Interviewer: The target is an HTH luxR-type domain-containing protein from the Terrabacteria group.
Target sequence: MGRSLSQREIEILRHVALGETSKEIAIALGIGERTVNWHIGKAFHKLGAGSRAEAVALAMEQGIVRRPHDSRTEP
Starting nanobody: EVQLVESGGGLVQPGGSLRLSCAASGFTFSNHFMSWVRQAPGKGLEWVSYITDDGAYINYADSVKGRFTISRDNSKNTLYLQMNSLRAEDTASYYCARPSGGPLGADVWGQGTLVTVSS

Structure prediction before any mutation:
Amino acid sequence: MGRSLSQREIEILRHVALGETSKEIAIALGIGERTVNWHIGKAFHKLGAGSRAEAVALAMEQGIVRRPHDSRTEP
Amino acid sequence: EVQLVESGGGLVQPGGSLRLSCAASGFTFSNHFMSWVRQAPGKGLEWVSYITDDGAYINYADSVKGRFTISRDNSKNTLYLQMNSLRAEDTASYYCARPSGGPLGADVWGQGTLVTVSS
Repeated sequence: MGRSLSQREIEILRHVALGETSKEIAIALGIGERTVNWHIGKAFHKLGAGSRAEAVALAMEQGIVRRPHDSRTEP
Repeated sequence: EVQLVESGGGLVQPGGSLRLSCAASGFTFSNHFMSWVRQAPGKGLEWVSYITDDGAYINYADSVKGRFTISRDNSKNTLYLQMNSLRAEDTASYYCARPSGGPLGADVWGQGTLVTVSS
């Protein structure tokens, strides 16, 4: 990975990778939606992503997050 | 047809200020994060600043923190860089970039606008 992601950033990325909206994440964590977006943006910058979709893809490729129902197809 | 066009560069004395603009077209600007990257004469590319699609997260290279301010206006498809307290080492071509594929990666670049800081 690029720079070290904090535990908070990793936690939020796991929610993002599961398809949760920033509003849903904000409710789950008891914080404001803008604060969630700030953490997401910081994590995305550390990953070098140019969009939310690219950030999720990069995080999955790097093993930072996994979505069990989505991706355990072996070649 | 995807384009980024920078403007606002020029000659300025040390301590002066400039505001750069970057007009985006051909893509949904509000869905993309944006960066400023610069290249001093004879040097490599240096990342300057990064802003998320909604502006909730902003970061700067240590060399420009406190002096430069990145912003965006998604209704105008425009990215900005306000540069204050300019120094000779800020002399560079400044590029607006759409980040993709890693820390210095970008899939769209502007043509650059030259900033010269000289006494």

Designer: Everything said here about structure and binding is computed, and none of it is a laboratory result.

Interviewer: The first variant carries N31F in CDR1 and P99G in CDR3, counting residues straight along the chain. True or false: it is predicted to bind the target less tightly than the starting design.

Designer: The model can't place the starting nanobody reliably, so I can't say what N31 or P99 touches. True; its predicted binding is weaker. The variant has no trustworthy placement either, so the contacts offer no explanation. Glycine is more flexible than proline, which may loosen CDR3, but N31F changed too. The start remains the running best.

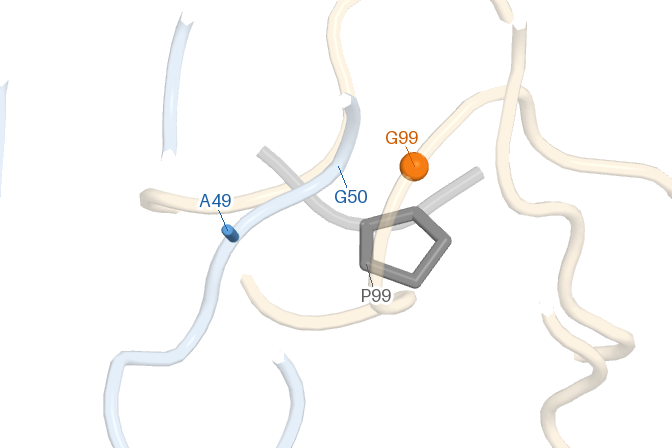
Close-up of P99G, with target residues A49 and G50; the old side chain is gray, the new one orange and the target blue. The close-ups each come from a single predicted structure, whose polar contacts are dashed; some don't hold up in repeat predictions, and the text doesn't count them.

Interviewer: Next come Y50T and Y57D in CDR2, with S100R in CDR3. Is the binder now predicted to bind more or less avidly?

Designer: The old contacts of all three residues are still unknown. Less avidly, the model predicts. No reliable contacts appear afterwards. Two aromatic side chains have gone, one replaced by a small polar group and one by a negative charge, and that may cost binding surface. The trial can't separate them from S100R. The start stays.

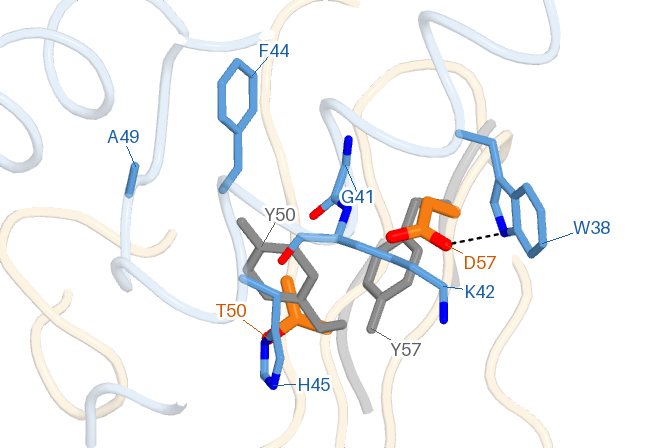
Close-up of Y57D and Y50T, with target residues W38, G41, K42, F44, H45 and A49.

Interviewer: Y50T again, now with Y57I in CDR2 and P103H in CDR3. Is that something I'd regret ordering, going by predicted binding?

Designer: What Y50, Y57 and P103 touched beforehand remains unresolved. Probably, yes; predicted binding gets worse. The new residues have no dependable contacts to report. Isoleucine is greasy but not aromatic, so it may not stand in for tyrosine, though any of the three mutations could be responsible. The start is still the one to beat.

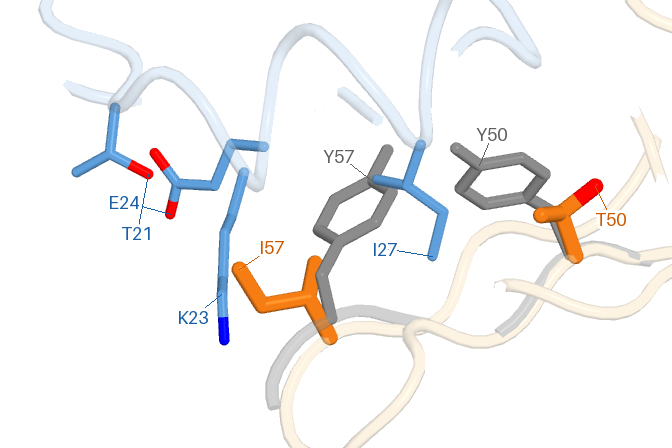
Close-up of Y57I and Y50T, the old binder laid onto the new pose, with target residues T21, K23, E24 and I27.

Interviewer: The following variant has Y50K in CDR2 and P99A in CDR3. True or false: it is predicted to bind less tightly than the running best.

Designer: Neither old residue has a contact I can name with confidence. True; the model predicts weaker binding. Nor does the variant settle into a believable position. Lysine swaps an aromatic ring for a flexible charged chain, a possible handicap, but P99A came along with it. Nothing is carried forward.

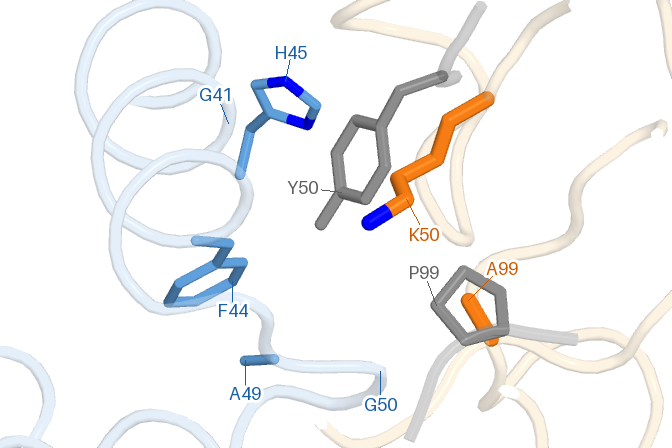
Close-up of Y50K and P99A, with target residues G41, F44, H45, A49 and G50.

Interviewer: Now Y50G and D54P in CDR2, plus G102R in CDR3. Is predicted binding more avid or less?

Designer: The starting contacts at these positions are as uncertain as before. Less avid, the prediction says, and the new contacts are equally unclear. Y50G removes a whole side chain, which may leave less to hold the target, but the other two mutations can't be ruled out as the cause. The start is kept.

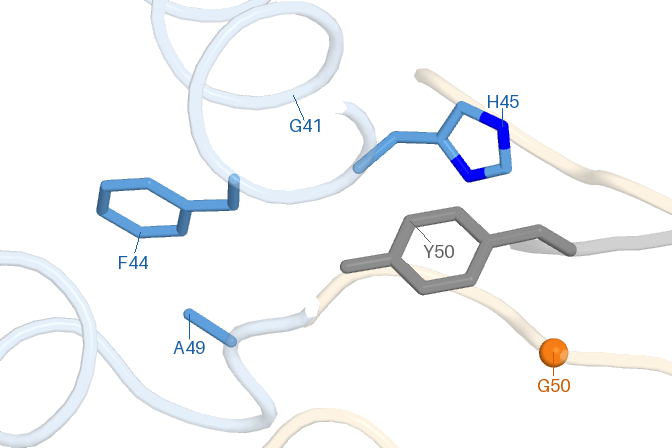
Close-up of Y50G, with target residues G41, F44, H45 and A49.

Interviewer: N31I in CDR1, then S100R and G102F in CDR3. On predicted binding, would I regret ordering this one?

Designer: N31, S100 and G102 also begin without any contact the model trusts. No; it is predicted to bind better. Now there is a placement to read. I31 lightly touches the target's G50 and S51, R100 forms a salt bridge with its E54, and F102 lies against its R3. The opposite charges of R100 and E54 probably help, but S100R also appeared in a variant with worse predicted binding, so the credit belongs to the set. All three mutations carry forward.

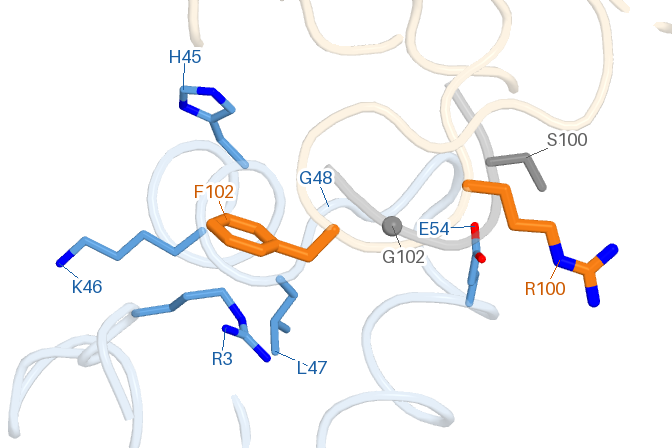
Close-up of G102F and S100R, with target residues R3, H45, K46, L47, G48 and E54.

Interviewer: On that new running best, D53K in CDR2 and R100I in CDR3. True or false: the variant is predicted to bind less tightly.

Designer: D53 pairs with the target's R52, and R100 with its E54, both through salt bridges. True, and by a wide margin in the prediction. The model no longer offers a placement it trusts. K53 would bring positive charge towards R52, and I100 has no charge to offer E54, so losing both pairings is a likely reason. Which loss matters more is unknown. The running best is unchanged.

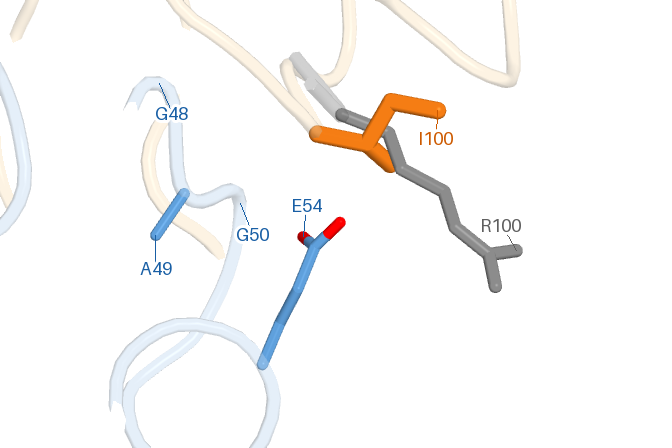
Close-up of R100I, the variant laid onto the earlier design's pose, with target residues G48, A49, G50 and E54.

Interviewer: Staying in CDR2, T52I and D54N. Is the binder expected to hold on more or less avidly?

Designer: T52 makes only slight contact with the target's G41, while D54 has a salt bridge with R52. More avidly, it is predicted. I52 now rests against G41, while N54 just grazes R52. D53 presses against R52 as well, though Y50 loses a hydrogen bond to the backbone of H45. Isoleucine's larger nonpolar surface may outweigh the charge given up at position 54, but the two mutations weren't separated. Both are kept.

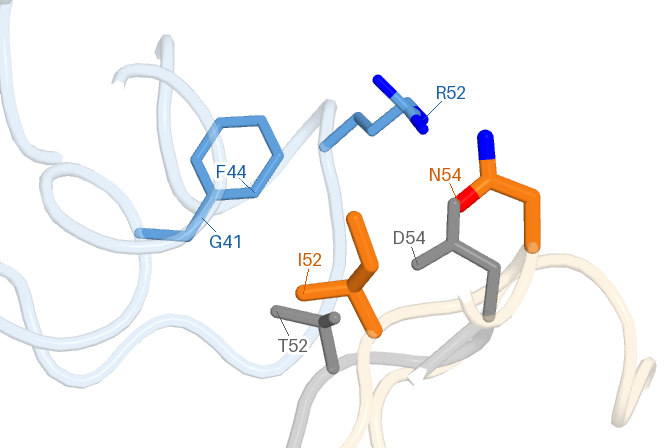
Close-up of T52I and D54N, with target residues G41, F44 and R52.

Interviewer: F33L in CDR1, N54D in CDR2 and G101N in CDR3. Does the prediction make this a regrettable order?

Designer: F33 lies against F44, A49, G50, S51 and R52 of the target and shares a backbone-to-backbone hydrogen bond with G50. N54 grazes R52, and G101 has a backbone-to-backbone hydrogen bond with G48. Probably regrettable; predicted binding gets much worse. No reliable placement survives. Leucine lacks the aromatic ring of F33, which may matter, but G101N puts a side chain where there was none. The running best stands.

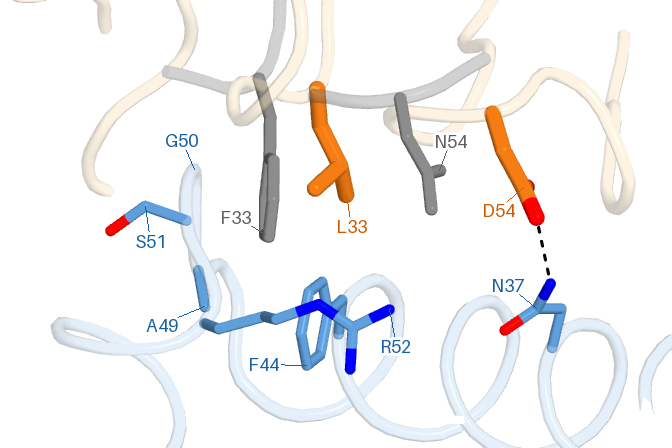
Close-up of F33L and N54D, with target residues N37, F44, A49, G50, S51 and R52.

Interviewer: F33I in CDR1 with Y57I in CDR2. True or false: predicted binding is weaker than the running best's.

Designer: F33 has the broad contact just described, and Y57 sits on the target's W38, G41 and K42. True, with a large predicted drop. The variant's contacts can't be read. Both mutations trade an aromatic ring for a smaller aliphatic group, which probably suits these surfaces less well, though the blame can't be divided. Neither is adopted.

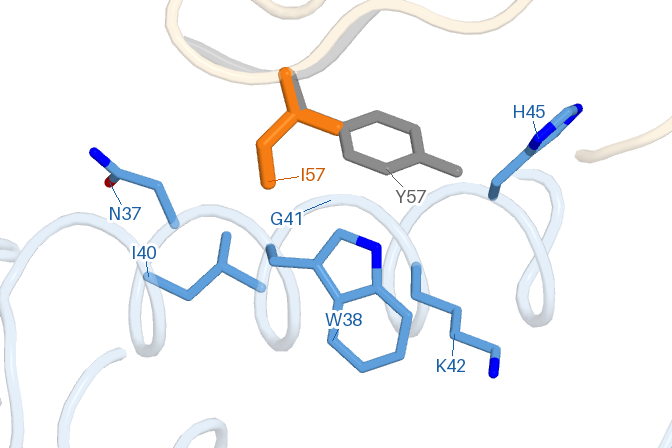
Close-up of Y57I, the variant laid onto the earlier design's pose, with target residues N37, W38, I40, G41, K42 and H45.

Interviewer: Four at once: I31V and F33M in CDR1, D53Y in CDR2, R100Y in CDR3. Is predicted binding more avid or less?

Designer: I31 touches G50, S51 and R52 lightly, and F33 covers its usual patch. D53 and R100 hold their salt bridges with R52 and E54. Far less avid, the model predicts, with no dependable placement left. Tyrosine is uncharged, so neither salt bridge could form as before; that is one plausible reason among four mutations. The running best doesn't move.

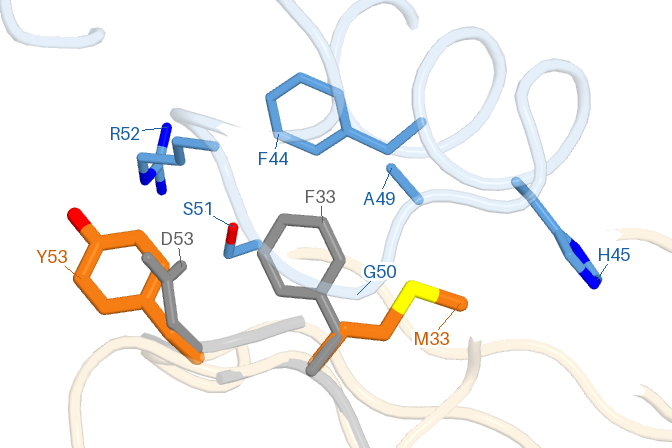
Close-up of F33M and D53Y, the variant laid onto the earlier design's pose, with target residues F44, H45, A49, G50, S51 and R52.

Interviewer: H32F in CDR1 and Y57F in CDR2. Would the predicted binding make me regret that pair?

Designer: H32 has slight contact with the target's G50 and S51; Y57 covers W38, G41 and K42. Not really; predicted binding is about the same. F32 and F57 keep those same contacts. Phenylalanine retains the ring and lacks only tyrosine's hydroxyl, so that hydroxyl seems dispensable at position 57. With no gain, the pair isn't carried forward.

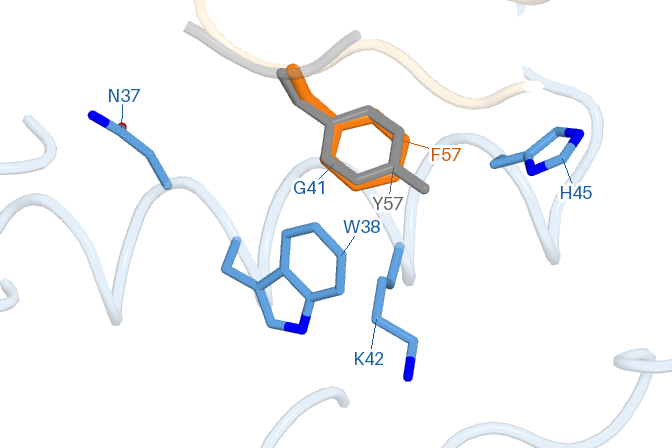
Close-up of Y57F, with target residues N37, W38, G41, K42 and H45.

Interviewer: F33G in CDR1, Y57S in CDR2, G101H in CDR3. True or false: the variant is predicted to bind less tightly.

Designer: F33 and Y57 supply the two aromatic contacts already described, and G101 bonds through its backbone to the backbone of G48. True; the predicted loss is large, and the placement is no longer credible. Removing both rings probably strips away nonpolar contact, though histidine's bulk at 101 may also interfere. The running best holds.

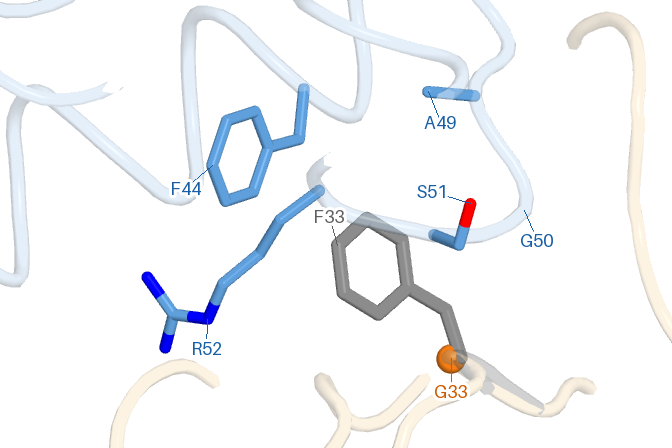
Close-up of F33G, the variant laid onto the earlier design's pose, with target residues F44, A49, G50, S51 and R52.

Interviewer: F33T in CDR1 and P99E in CDR3. Is the binder predicted to be more or less avid?

Designer: F33 is on its patch of F44 and A49 to R52, and P99 lightly touches G48, A49, G50 and E54. Much less avid, by prediction, with no trustworthy contacts afterwards. Threonine is small and has no ring, and E99 would put a negative charge near the target's negative E54. Either could hurt. Neither mutation is retained.

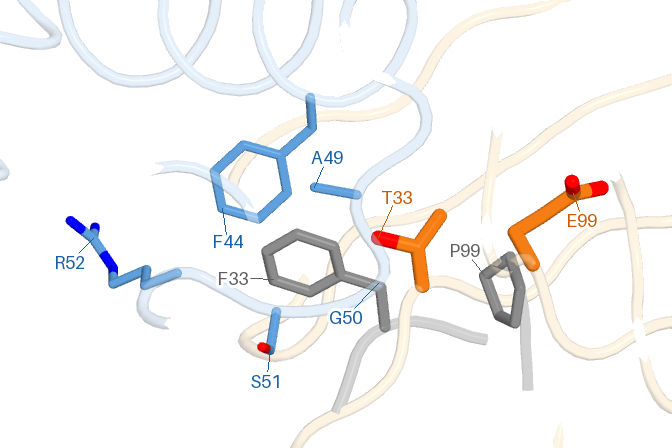
Close-up of F33T and P99E, with target residues F44, A49, G50, S51 and R52.

Interviewer: H32F and Y57F return, this time with P103R and L104N in CDR3. Judged by predicted binding, is it one to regret?

Designer: H32 and Y57 have the contacts given earlier, while P103 and L104 have no steady contact with the target. No; predicted binding improves by a large step. F32 now rests on S51, and F57 keeps W38, G41 and K42. R103 and N104 still make no steady contact. Elsewhere, Y50 gains a hydrogen bond to the backbone of F44, and the backbones of G101 and F102 each gain one to E54. H32F and Y57F alone changed little, so the gain seems to need at least one of the CDR3 mutations, but the contacts don't show how. All four carry forward.

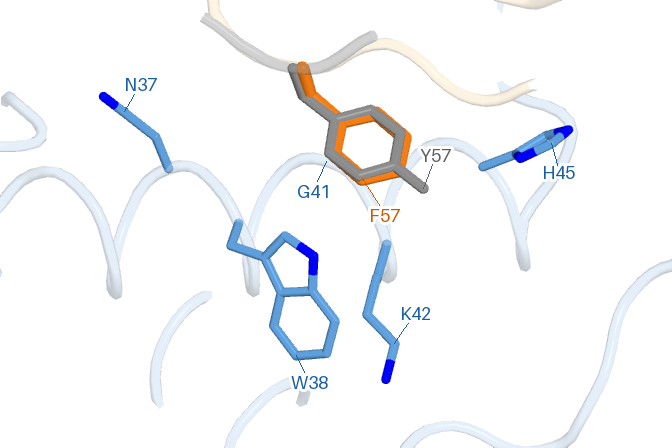
Close-up of Y57F, with target residues N37, W38, G41, K42 and H45.

Interviewer: Y50F and N54D in CDR2, G101V in CDR3. True or false: predicted binding is weaker than this running best's.

Designer: Y50's side chain hydrogen-bonds to the backbones of F44 and A49 and lies on H45. N54 grazes R52. G101's backbone bonds to the backbone of G48 and to E54. True, and by a large predicted margin, with no reliable placement. Phenylalanine has no hydroxyl, so it can't replace Y50's hydrogen bonds, a likely cost but not an isolated one. The running best remains.

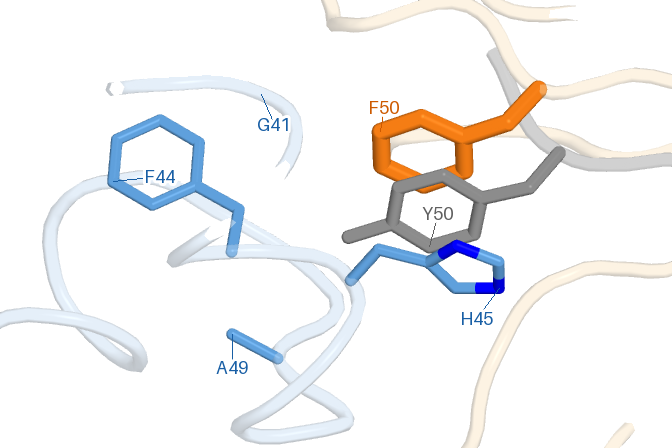
Close-up of Y50F, with target residues G41, F44, H45 and A49.

Interviewer: Y50H and F57M in CDR2, R100Y and G101I in CDR3. Is predicted binding more avid or less?

Designer: Y50 and G101 have the contacts just listed, F57 covers W38, G41 and K42, and R100 now only brushes G48 and E54. Far less avid, the model predicts, and the new contacts can't be trusted. Methionine gives up the ring at 57, and isoleucine adds bulk at 101; both may contribute, but four mutations moved together. None is kept.

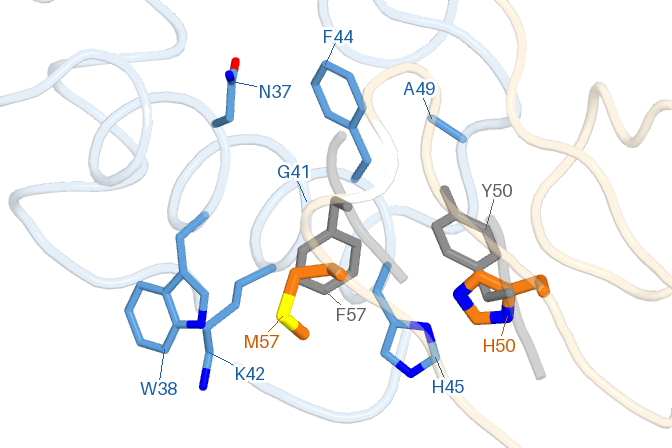
Close-up of F57M and Y50H, with target residues N37, W38, G41, K42, F44, H45 and A49.

Interviewer: So which design finishes as the overall best?

Designer: The one with F32, F57, R103 and N104, which also keeps I31, I52, N54, R100 and F102 from earlier rounds. Its predicted binding is far better than the start's, and the model is confident of its interface.
Final sequence: EVQLVESGGGLVQPGGSLRLSCAASGFTFSIFFMSWVRQAPGKGLEWVSYIIDNGAFINYADSVKGRFTISRDNSKNTLYLQMNSLRAEDTASYYCARPRGFRNGADVWGQGTLVTVSS

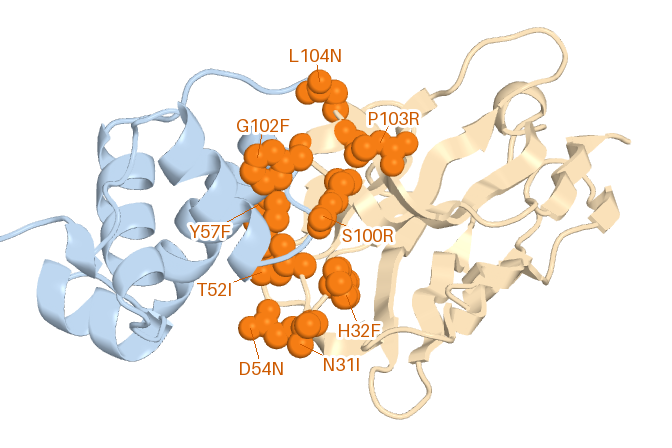
The whole final complex, target pale blue and binder pale orange, with the side chains that differ from the start shown as orange spheres.

Interviewer: What does this target want from a binder?

Designer: The predictions favor aromatic side chains at three places. F33 covers F44 and A49 through R52, and every replacement tried, L, I, M, G or T, came in a variant with much worse predicted binding. Position 57 accepts Y or F against W38, G41 and K42, while D, I, S and M all appeared in losing variants. Y50 offers both a ring and a hydroxyl, and T, K, G, F and H all accompanied predicted losses. Those losses always involved other mutations, so the pattern is suggestive, not proof.

Charge should be matched to the target. The predictions favor keeping D53 acidic to face R52; lysine and tyrosine there both came with large predicted losses, alongside other mutations. Position 54 needn't be acidic: N54 sits in the best design. R100 suits E54, though its contact is slight in the end, so its importance is less certain.

In CDR3, keep G101 small, since its backbone bonds to G48 and E54; N, H, V and I all came with large predicted losses, again never alone. F102 favors the nonpolar patch of A57 and L58, beside E54 and E61. P99 is best left alone, on modest evidence. R103 and N104 came with the largest predicted improvement but touch nothing steadily, so treat them as useful and unexplained.